# Side-chain swaps in a nanobody against CheY

How can a binder cover a surface that mixes oily and aromatic side chains with charged ones? Burying nonpolar groups is generally favorable, while taking water away from a charge is costly unless a polar partner replaces it. The chemotaxis protein CheY from a Candidatus Lokiarchaeota archaeon poses this problem across a patch of helices and loops.

Target sequence: MILVSVFIVEDDKSIQTLYKKFLDLYGFEVAGTASNGEEAVQKFKAFERKPDIILMDHRMPVKDGLKATKEILSIEQNANIIFASADKTVKQEALKLGILGFLEKPFSLEVLIEYIKNMATHKHI

Starting nanobody: EVQLVESGGGLVQAGGSLRLFCAASGFISEYDALAWLRQAPGKRREWVALIFYSGAPFYAKSVKDRFTISRDNAKNTVSLQMNSLKPEDTAIYFCAKLSVSRGGPTESWGQGTQVTVSS

This is the structural model for those sequences.
Amino acid sequence: MILVSVFIVEDDKSIQTLYKKFLDLYGFEVAGTASNGEEAVQKFKAFERKPDIILMDHRMPVKDGLKATKEILSIEQNANIIFASADKTVKQEALKLGILGFLEKPFSLEVLIEYIKNMATHKHI
Amino acid sequence: EVQLVESGGGLVQAGGSLRLFCAASGFISEYDALAWLRQAPGKRREWVALIFYSGAPFYAKSVKDRFTISRDNAKNTVSLQMNSLKPEDTAIYFCAKLSVSRGGPTESWGQGTQVTVSS
Repeated sequence: MILVSVFIVEDDKSIQTLYKKFLDLYGFEVAGTASNGEEAVQKFKAFERKPDIILMDHRMPVKDGLKATKEILSIEQNANIIFASADKTVKQEALKLGILGFLEKPFSLEVLIEYIKNMATHKHI
Repeated sequence: EVQLVESGGGLVQAGGSLRLFCAASGFISEYDALAWLRQAPGKRREWVALIFYSGAPFYAKSVKDRFTISRDNAKNTVSLQMNSLKPEDTAIYFCAKLSVSRGGPTESWGQGTQVTVSS
């Protein structure tokens, strides 16, 4: 059995904690957290085993989600990034970068979980 | 702001059944999942069951096949049918609302209802 690993990029610590609780409930591994786009890029470089999924918020201090995505994809062009953002104005640019999907807030946790499950199935087919 | 009020707790003998009920007042949207958590004395709060707006449920391993969660979206209520109760099910049971809002995931819960399972 292979656990899907998720890297959470979210600037609010309490929100990070809630994401961890939800992912844990469904048996997903939390590979780590980052509180801004710069930390996300640095931690991504440092992972010995890259996370299966990156859950990326857009609006963050220091470096936003689009900039972090560009840098992460330049390191690993097959990185699976799911944007979770209330800012739909960046959706088309993010999709052009090659992200896996864009979840416009608000959304149900069912949708997030199904995205992650579908990715695990797709990778094994 | 959502208020969650639990009811149906009480004392029951091992092997018995009990039904918990939770009424949610205020705004509940299609993005909200409803859940039951529990906290036994000296233990951390743990997930028991969750049900999405769609009606799709999820259960902790320890209660699977014994507990059934259901929700009524028209009435904003959720219930937990608990069968084959064991002393280790003794806890305060909390109803909770879970969603991903514009600001991210949110969680709120009620004051809880005591369930005591005697041997």

All structures and binding outcomes here are computed, and none is measured. Residues are numbered sequentially along each chain, without an antibody numbering scheme. Each step makes swaps in the binding loops (CDRs) of the reference, meaning the best nanobody so far.

1. Problem: The starting nanobody has no reliable placement on CheY, so its contacts are unknown. What do A56N in CDR2 and V100I in CDR3 do together? Solution: The variant is far more likely to bind, by the model, and becomes the reference. Asn56 hydrogen-bonds to target Glu110, while Ile100 lies against target Phe22 and Phe107 and forms a backbone-to-backbone hydrogen bond with the latter. The new amide, the extra nonpolar bulk or both may be responsible.

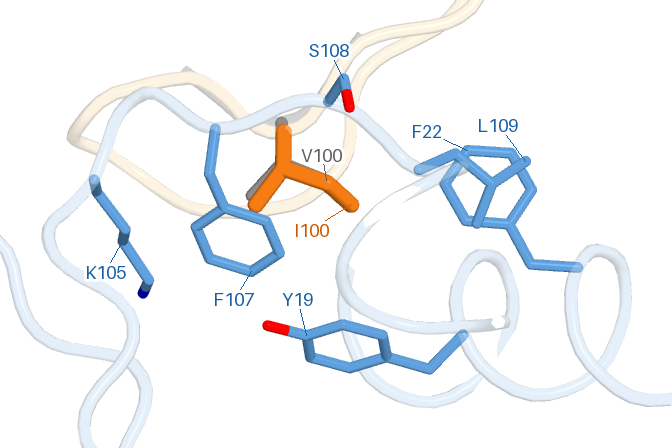
V100I near target Phe22 and Phe107, with the old side chain in gray, the new one in orange and target residues in blue. Only one of the repeated predictions is pictured each time, with dashes for its possible hydrogen bonds; the text follows the consensus of the predictions, so the two can differ.

2. Problem: Phe52 in CDR2 rests against target Tyr26, Leu109 and Glu110. How does F52V fare? Solution: It scores far below the reference and is dropped. Val52 keeps only the Glu110 contact, which suggests that a broad ring is needed to span this patch.

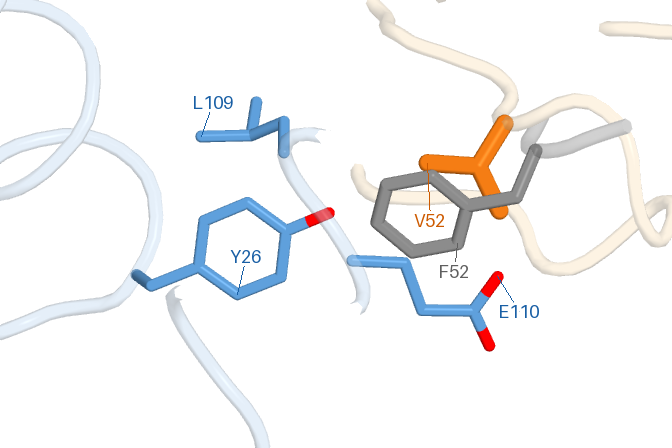
F52V beside target Tyr26, Leu109 and Glu110.

3. Problem: In CDR3, Ser99 grazes target Phe22, and Pro105 nestles against target Ile15, Leu18, Tyr19 and Phe22. What follows from S99L with P105L? Solution: The pair comes out far behind in the prediction and is discarded. No dependable binding arrangement emerges. Losing proline's fit and rigidity may be the cause, but the swaps cannot be separated.

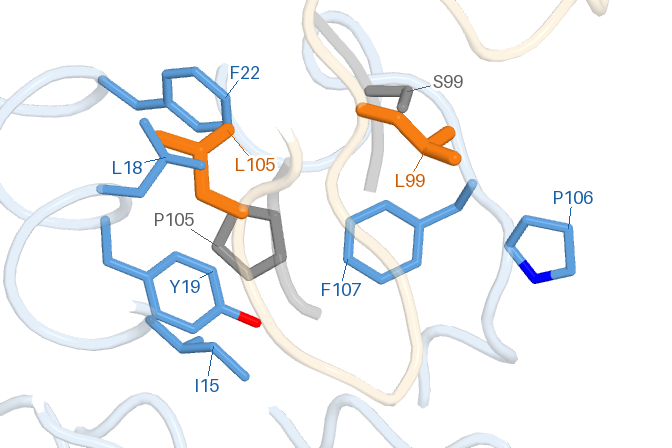
S99L and P105L overlaid on the reference pose, near target Ile15, Leu18, Tyr19 and Phe22.

4. Problem: Binder Ser99 still makes only light contact with target Phe22. What about S99T alone? Solution: This swap scores above the reference and is carried forward. Thr99 brushes target Phe22 and Phe107, contacts too faint to explain the gain. Its branched side chain may steady the loop.

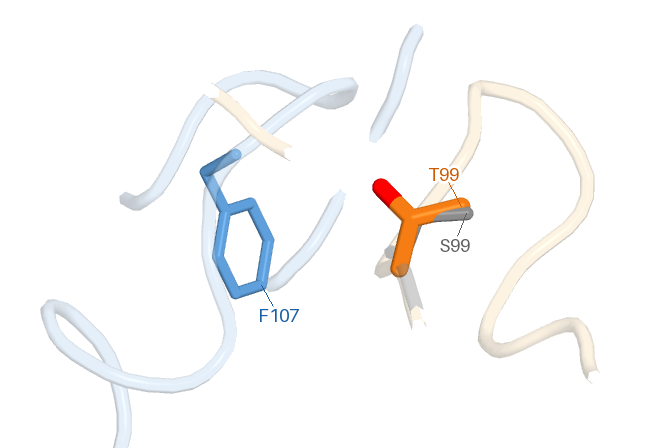
S99T beside target Phe107.

5. Problem: Glu30 in CDR1 skims target Ser108, and Phe58 in CDR2 leans on target Leu25 and Tyr26. What is the effect of E30L with F58R? Solution: The variant underperforms badly in silico, so the reference stays. Its position on CheY is uncertain. Trading a ring for a charge beside nonpolar residues is plausibly costly, though E30L may contribute.

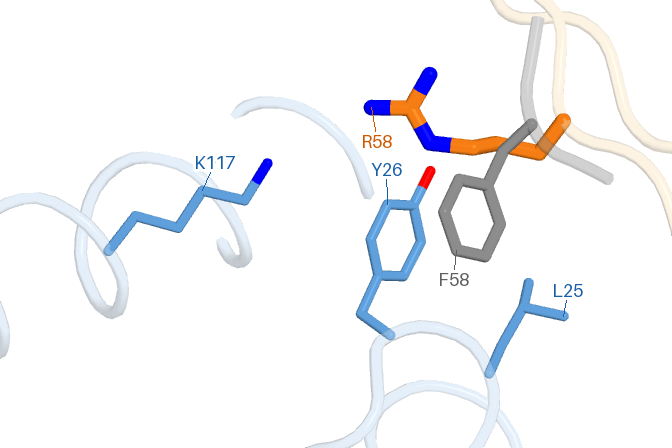
F58R with target Leu25, Tyr26 and Lys117.

6. Problem: Gly104 in CDR3 just reaches target Ile15 and Lys105. What happens with G104W? Solution: The design is far less likely to bind, by the model, and is set aside. It has no trustworthy pose. The loop may need glycine's unusual backbone freedom, or may lack room for a side chain.

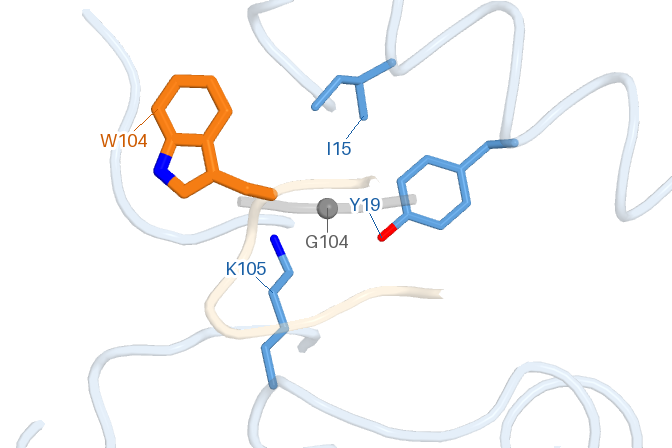
G104W overlaid on the reference pose, near target Ile15, Tyr19 and Lys105.

7. Problem: Ser54 and Asn56 in CDR2 both hydrogen-bond to target Glu110. How do S54R and N56R fare beside this acid? Solution: Together they score far below the reference and are not kept. The nanobody cannot be placed with confidence. Despite their complementary charge, two long arginines may crowd and repel each other where short polar groups fit.

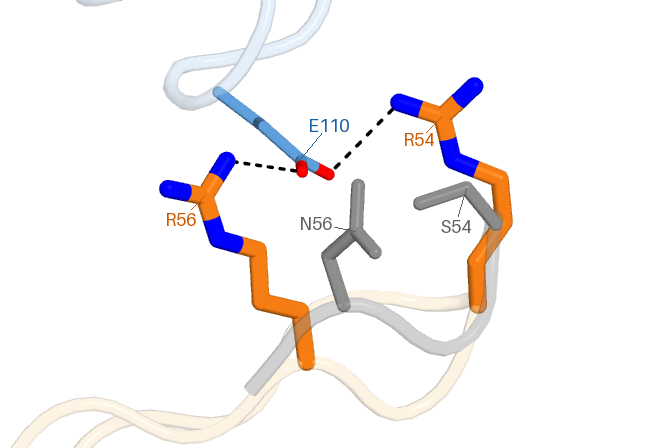
S54R and N56R with target Glu110.

8. Problem: The ring of binder Phe52 covers target Tyr26, Leu109 and Glu110. How does F52M compare? Solution: It comes out far behind in the prediction, and Phe52 stays. No reliable contacts can be assigned. Methionine is nonpolar and similar in size, so the flat, rigid shape of the ring probably matters.

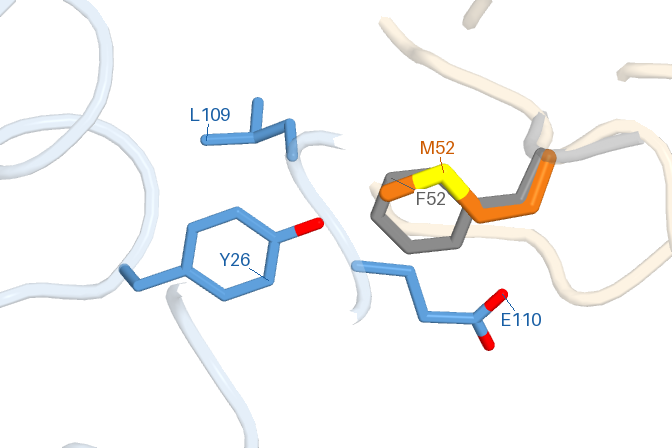
F52M overlaid on the reference pose, beside target Tyr26, Leu109 and Glu110.

9. Problem: Binder Gly104 lightly touches target Ile15 and Lys105. What does adding a methyl group through G104A do? Solution: The variant scores far below the reference and is dropped. Its pose is unresolved. Such a large cost for so small an addition points toward a backbone shape or tight space suited to glycine.

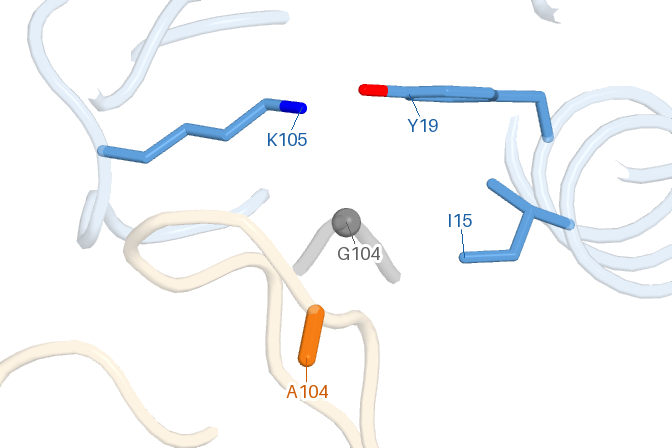
G104A overlaid on the reference pose, near target Ile15, Tyr19 and Lys105.

10. Problem: Tyr31 in CDR1 sits against target Pro106 and Phe107. What comes of Y31D? Solution: By the model, this design is much less likely to bind, so Tyr31 remains. No convincing complex is predicted. Aromatic rings pair well with proline and phenylalanine, whereas a short, charged aspartate probably covers little and prefers water.

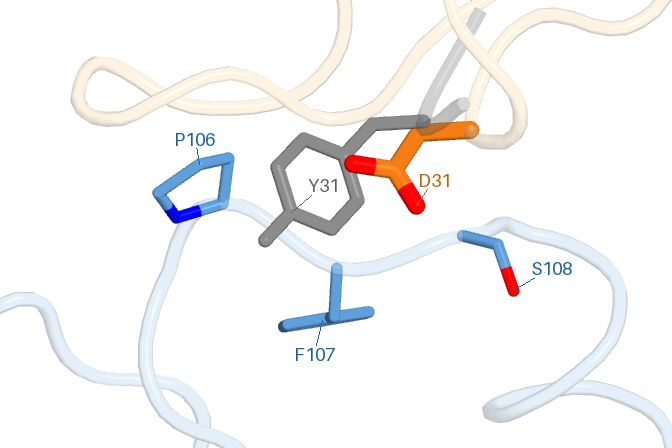
Y31D with target Pro106, Phe107 and Ser108.

11. Problem: Binder Asn56 hydrogen-bonds to target Glu110. How does N56F perform? Solution: It underperforms in silico by a wide margin and is discarded. Its placement is unreliable. A phenyl ring cannot donate a conventional hydrogen bond, so the swap probably deprives the target's carboxylate of a partner.

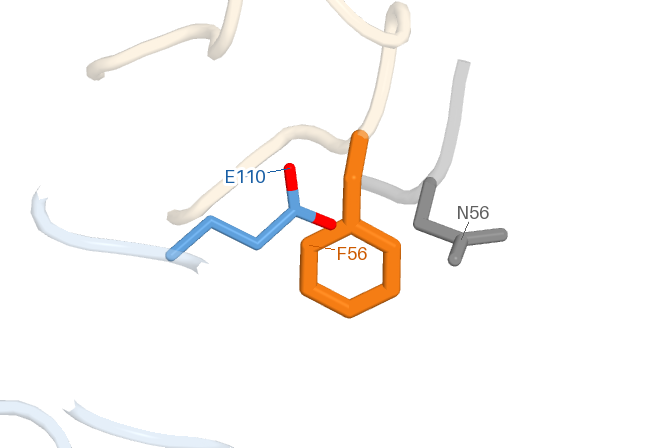
N56F with target Glu110.

12. Problem: Binder Phe52 contacts target Tyr26, Leu109 and Glu110, while binder Phe58 contacts target Leu25 and Tyr26. What do F52K and F58W bring? Solution: The pair scores far below the reference, which stands. No firm pose results. Losing the ring at position 52 could suffice, given steps 2 and 8, so the effect of Trp58 remains unknown.

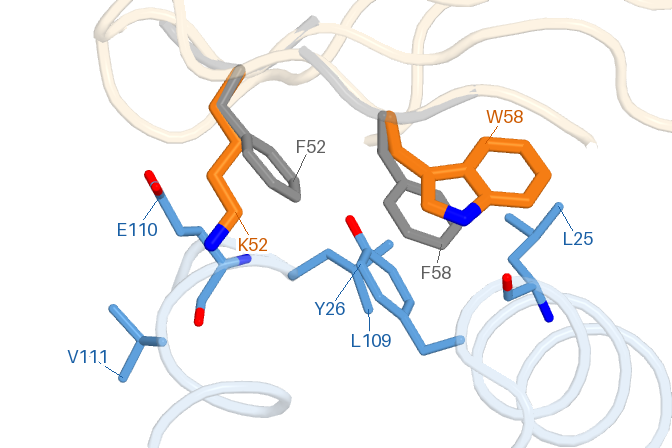
F52K and F58W overlaid on the reference pose, near target Leu25, Tyr26, Leu109 and Glu110.

13. Problem: In CDR3, Ile100 presses on target Phe22 and Phe107, sharing a backbone hydrogen bond with the latter, and Gly103 grazes target Ile15 and Lys105. What about I100L with G103M? Solution: The variant comes out far behind in the prediction and is not kept. Its contacts are uncertain. Altered branching at position 100 or the loss of glycine at 103 could each disturb the loop.

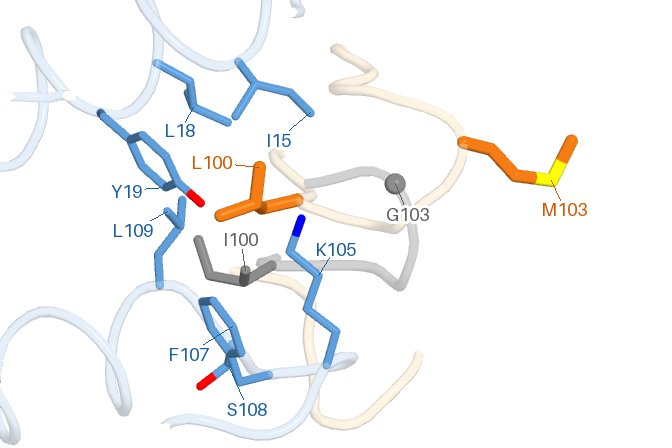
I100L and G103M near target Ile15, Lys105 and Phe107.

14. Problem: Binder Gly104 lies at the edge of target Ile15 and Lys105. How does the branched, nonpolar side chain of G104I fare? Solution: It scores far below the reference, and glycine stays. Again there is no dependable pose. With small, medium and large replacements all disfavored, the requirement seems to be glycine itself.

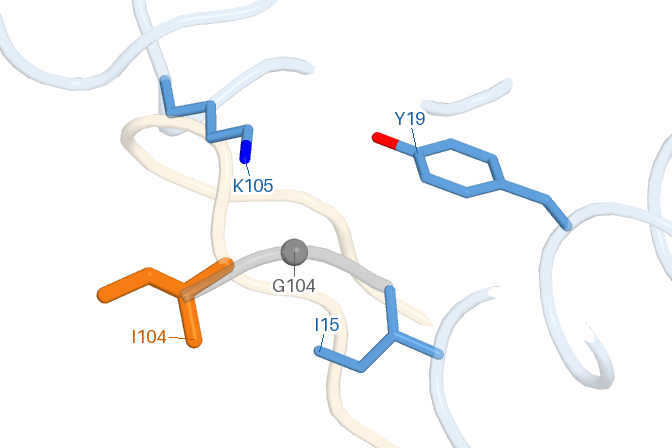
G104I overlaid on the reference pose, near target Ile15, Tyr19 and Lys105.

15. Problem: Ala33 in CDR1 has no consistent contact with the target. What does A33V change? Solution: It outperforms the reference in silico and is carried forward. Val33 meets target Phe22 and Leu109, and the pose shifts. Binder Leu50 and Phe52 now reach target Phe22, and binder Leu98 reaches target Leu18. In exchange, binder Ile100 loses its contact with target Phe22 and its backbone hydrogen bond to target Phe107, and binder Pro105 leaves target Ile15. Valine probably fills a nonpolar gap, with the new packing outweighing those losses.

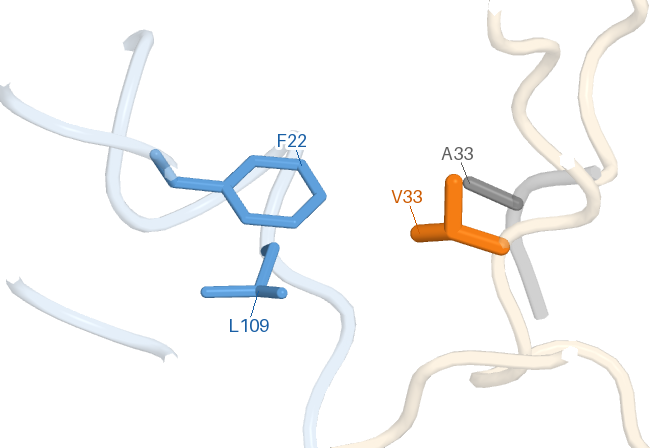
A33V beside target Phe22 and Leu109.

16. Problem: In the shifted pose, binder Phe52 touches target Phe22 as well as Tyr26, Leu109 and Glu110. How does F52M fare in this setting? Solution: The variant is far less likely to bind, by the model, and is dropped. It cannot be positioned reliably. The preference for a ring appears to survive the shift.

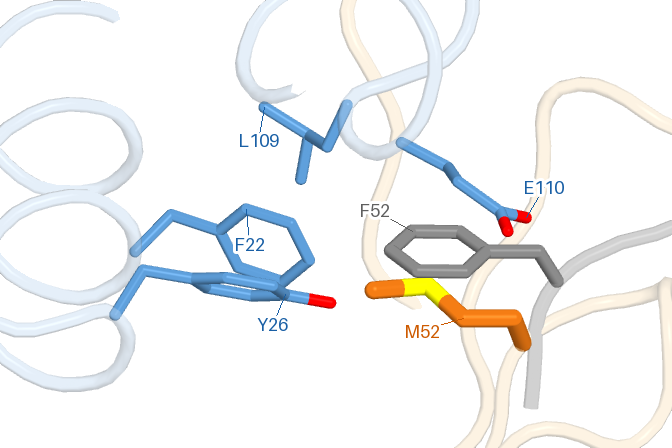
F52M with target Phe22, Tyr26, Leu109 and Glu110.

17. Problem: Leu98 in CDR3 rests on target Leu18 and Phe22. What results from L98N? Solution: It comes out far behind in the prediction, so Leu98 stays. No clear binding arrangement remains. Asparagine has a roughly similar shape, but its amide would probably give up water without finding a partner on this oily patch.

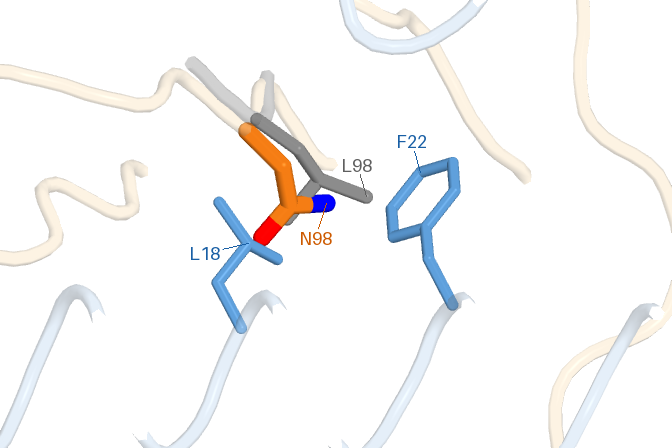
L98N overlaid on the reference pose, beside target Leu18 and Phe22.

The best design overall is the one from step 15, carrying A33V, A56N, S99T and V100I. It comes out far ahead of the start in the prediction, and its interface is modelled with moderate confidence.

Final nanobody: EVQLVESGGGLVQAGGSLRLFCAASGFISEYDVLAWLRQAPGKRREWVALIFYSGNPFYAKSVKDRFTISRDNAKNTVSLQMNSLKPEDTAIYFCAKLTISRGGPTESWGQGTQVTVSS

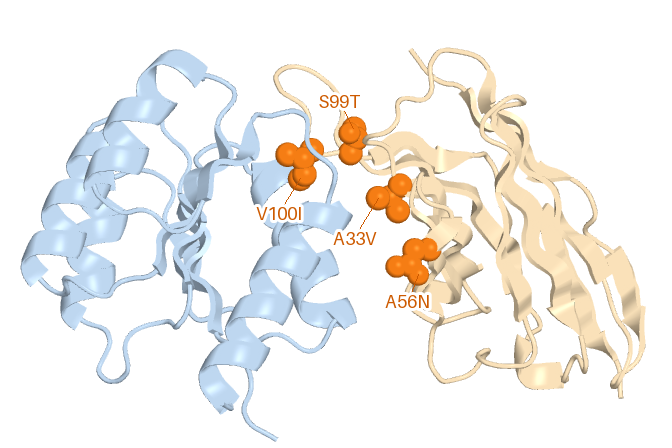
The final complex, with the target in pale blue, the binder in pale orange and the side chains that differ from the start as orange spheres.

The predictions favor broad nonpolar coverage around target Phe22, supplied by binder Val33, Leu50, Phe52, Leu98 and framework Trp47. Aliphatic side chains suit positions 33 and 98, while position 52 prefers its aromatic ring. Rings also serve at binder Phe58, against target Leu25 and Tyr26, and at binder Tyr31, against target Pro106 and Phe107. The branched binder Ile100 ends up among target Ile15, Leu18, Tyr19, Lys105, Phe107 and Leu109, although positions 58 and 100 are never varied alone.

For target Glu110, the predictions favor short hydrogen-bond donors, binder Ser54 and Asn56. In CDR3 they prefer threonine to serine at 99, and glycine at 104. Binder Glu107 also forms a modelled salt bridge with target Lys21, and binder Thr106 lies against target Ser14 and Ile15, but no step tests either.

The predictions argue against removing the ring at binder position 52, putting short polar groups at 31 or 98, placing bulky residues at 56, or adding a side chain at 104. They favor modest increases in size that keep nonpolar groups against nonpolar surface and give the target's charges a polar partner.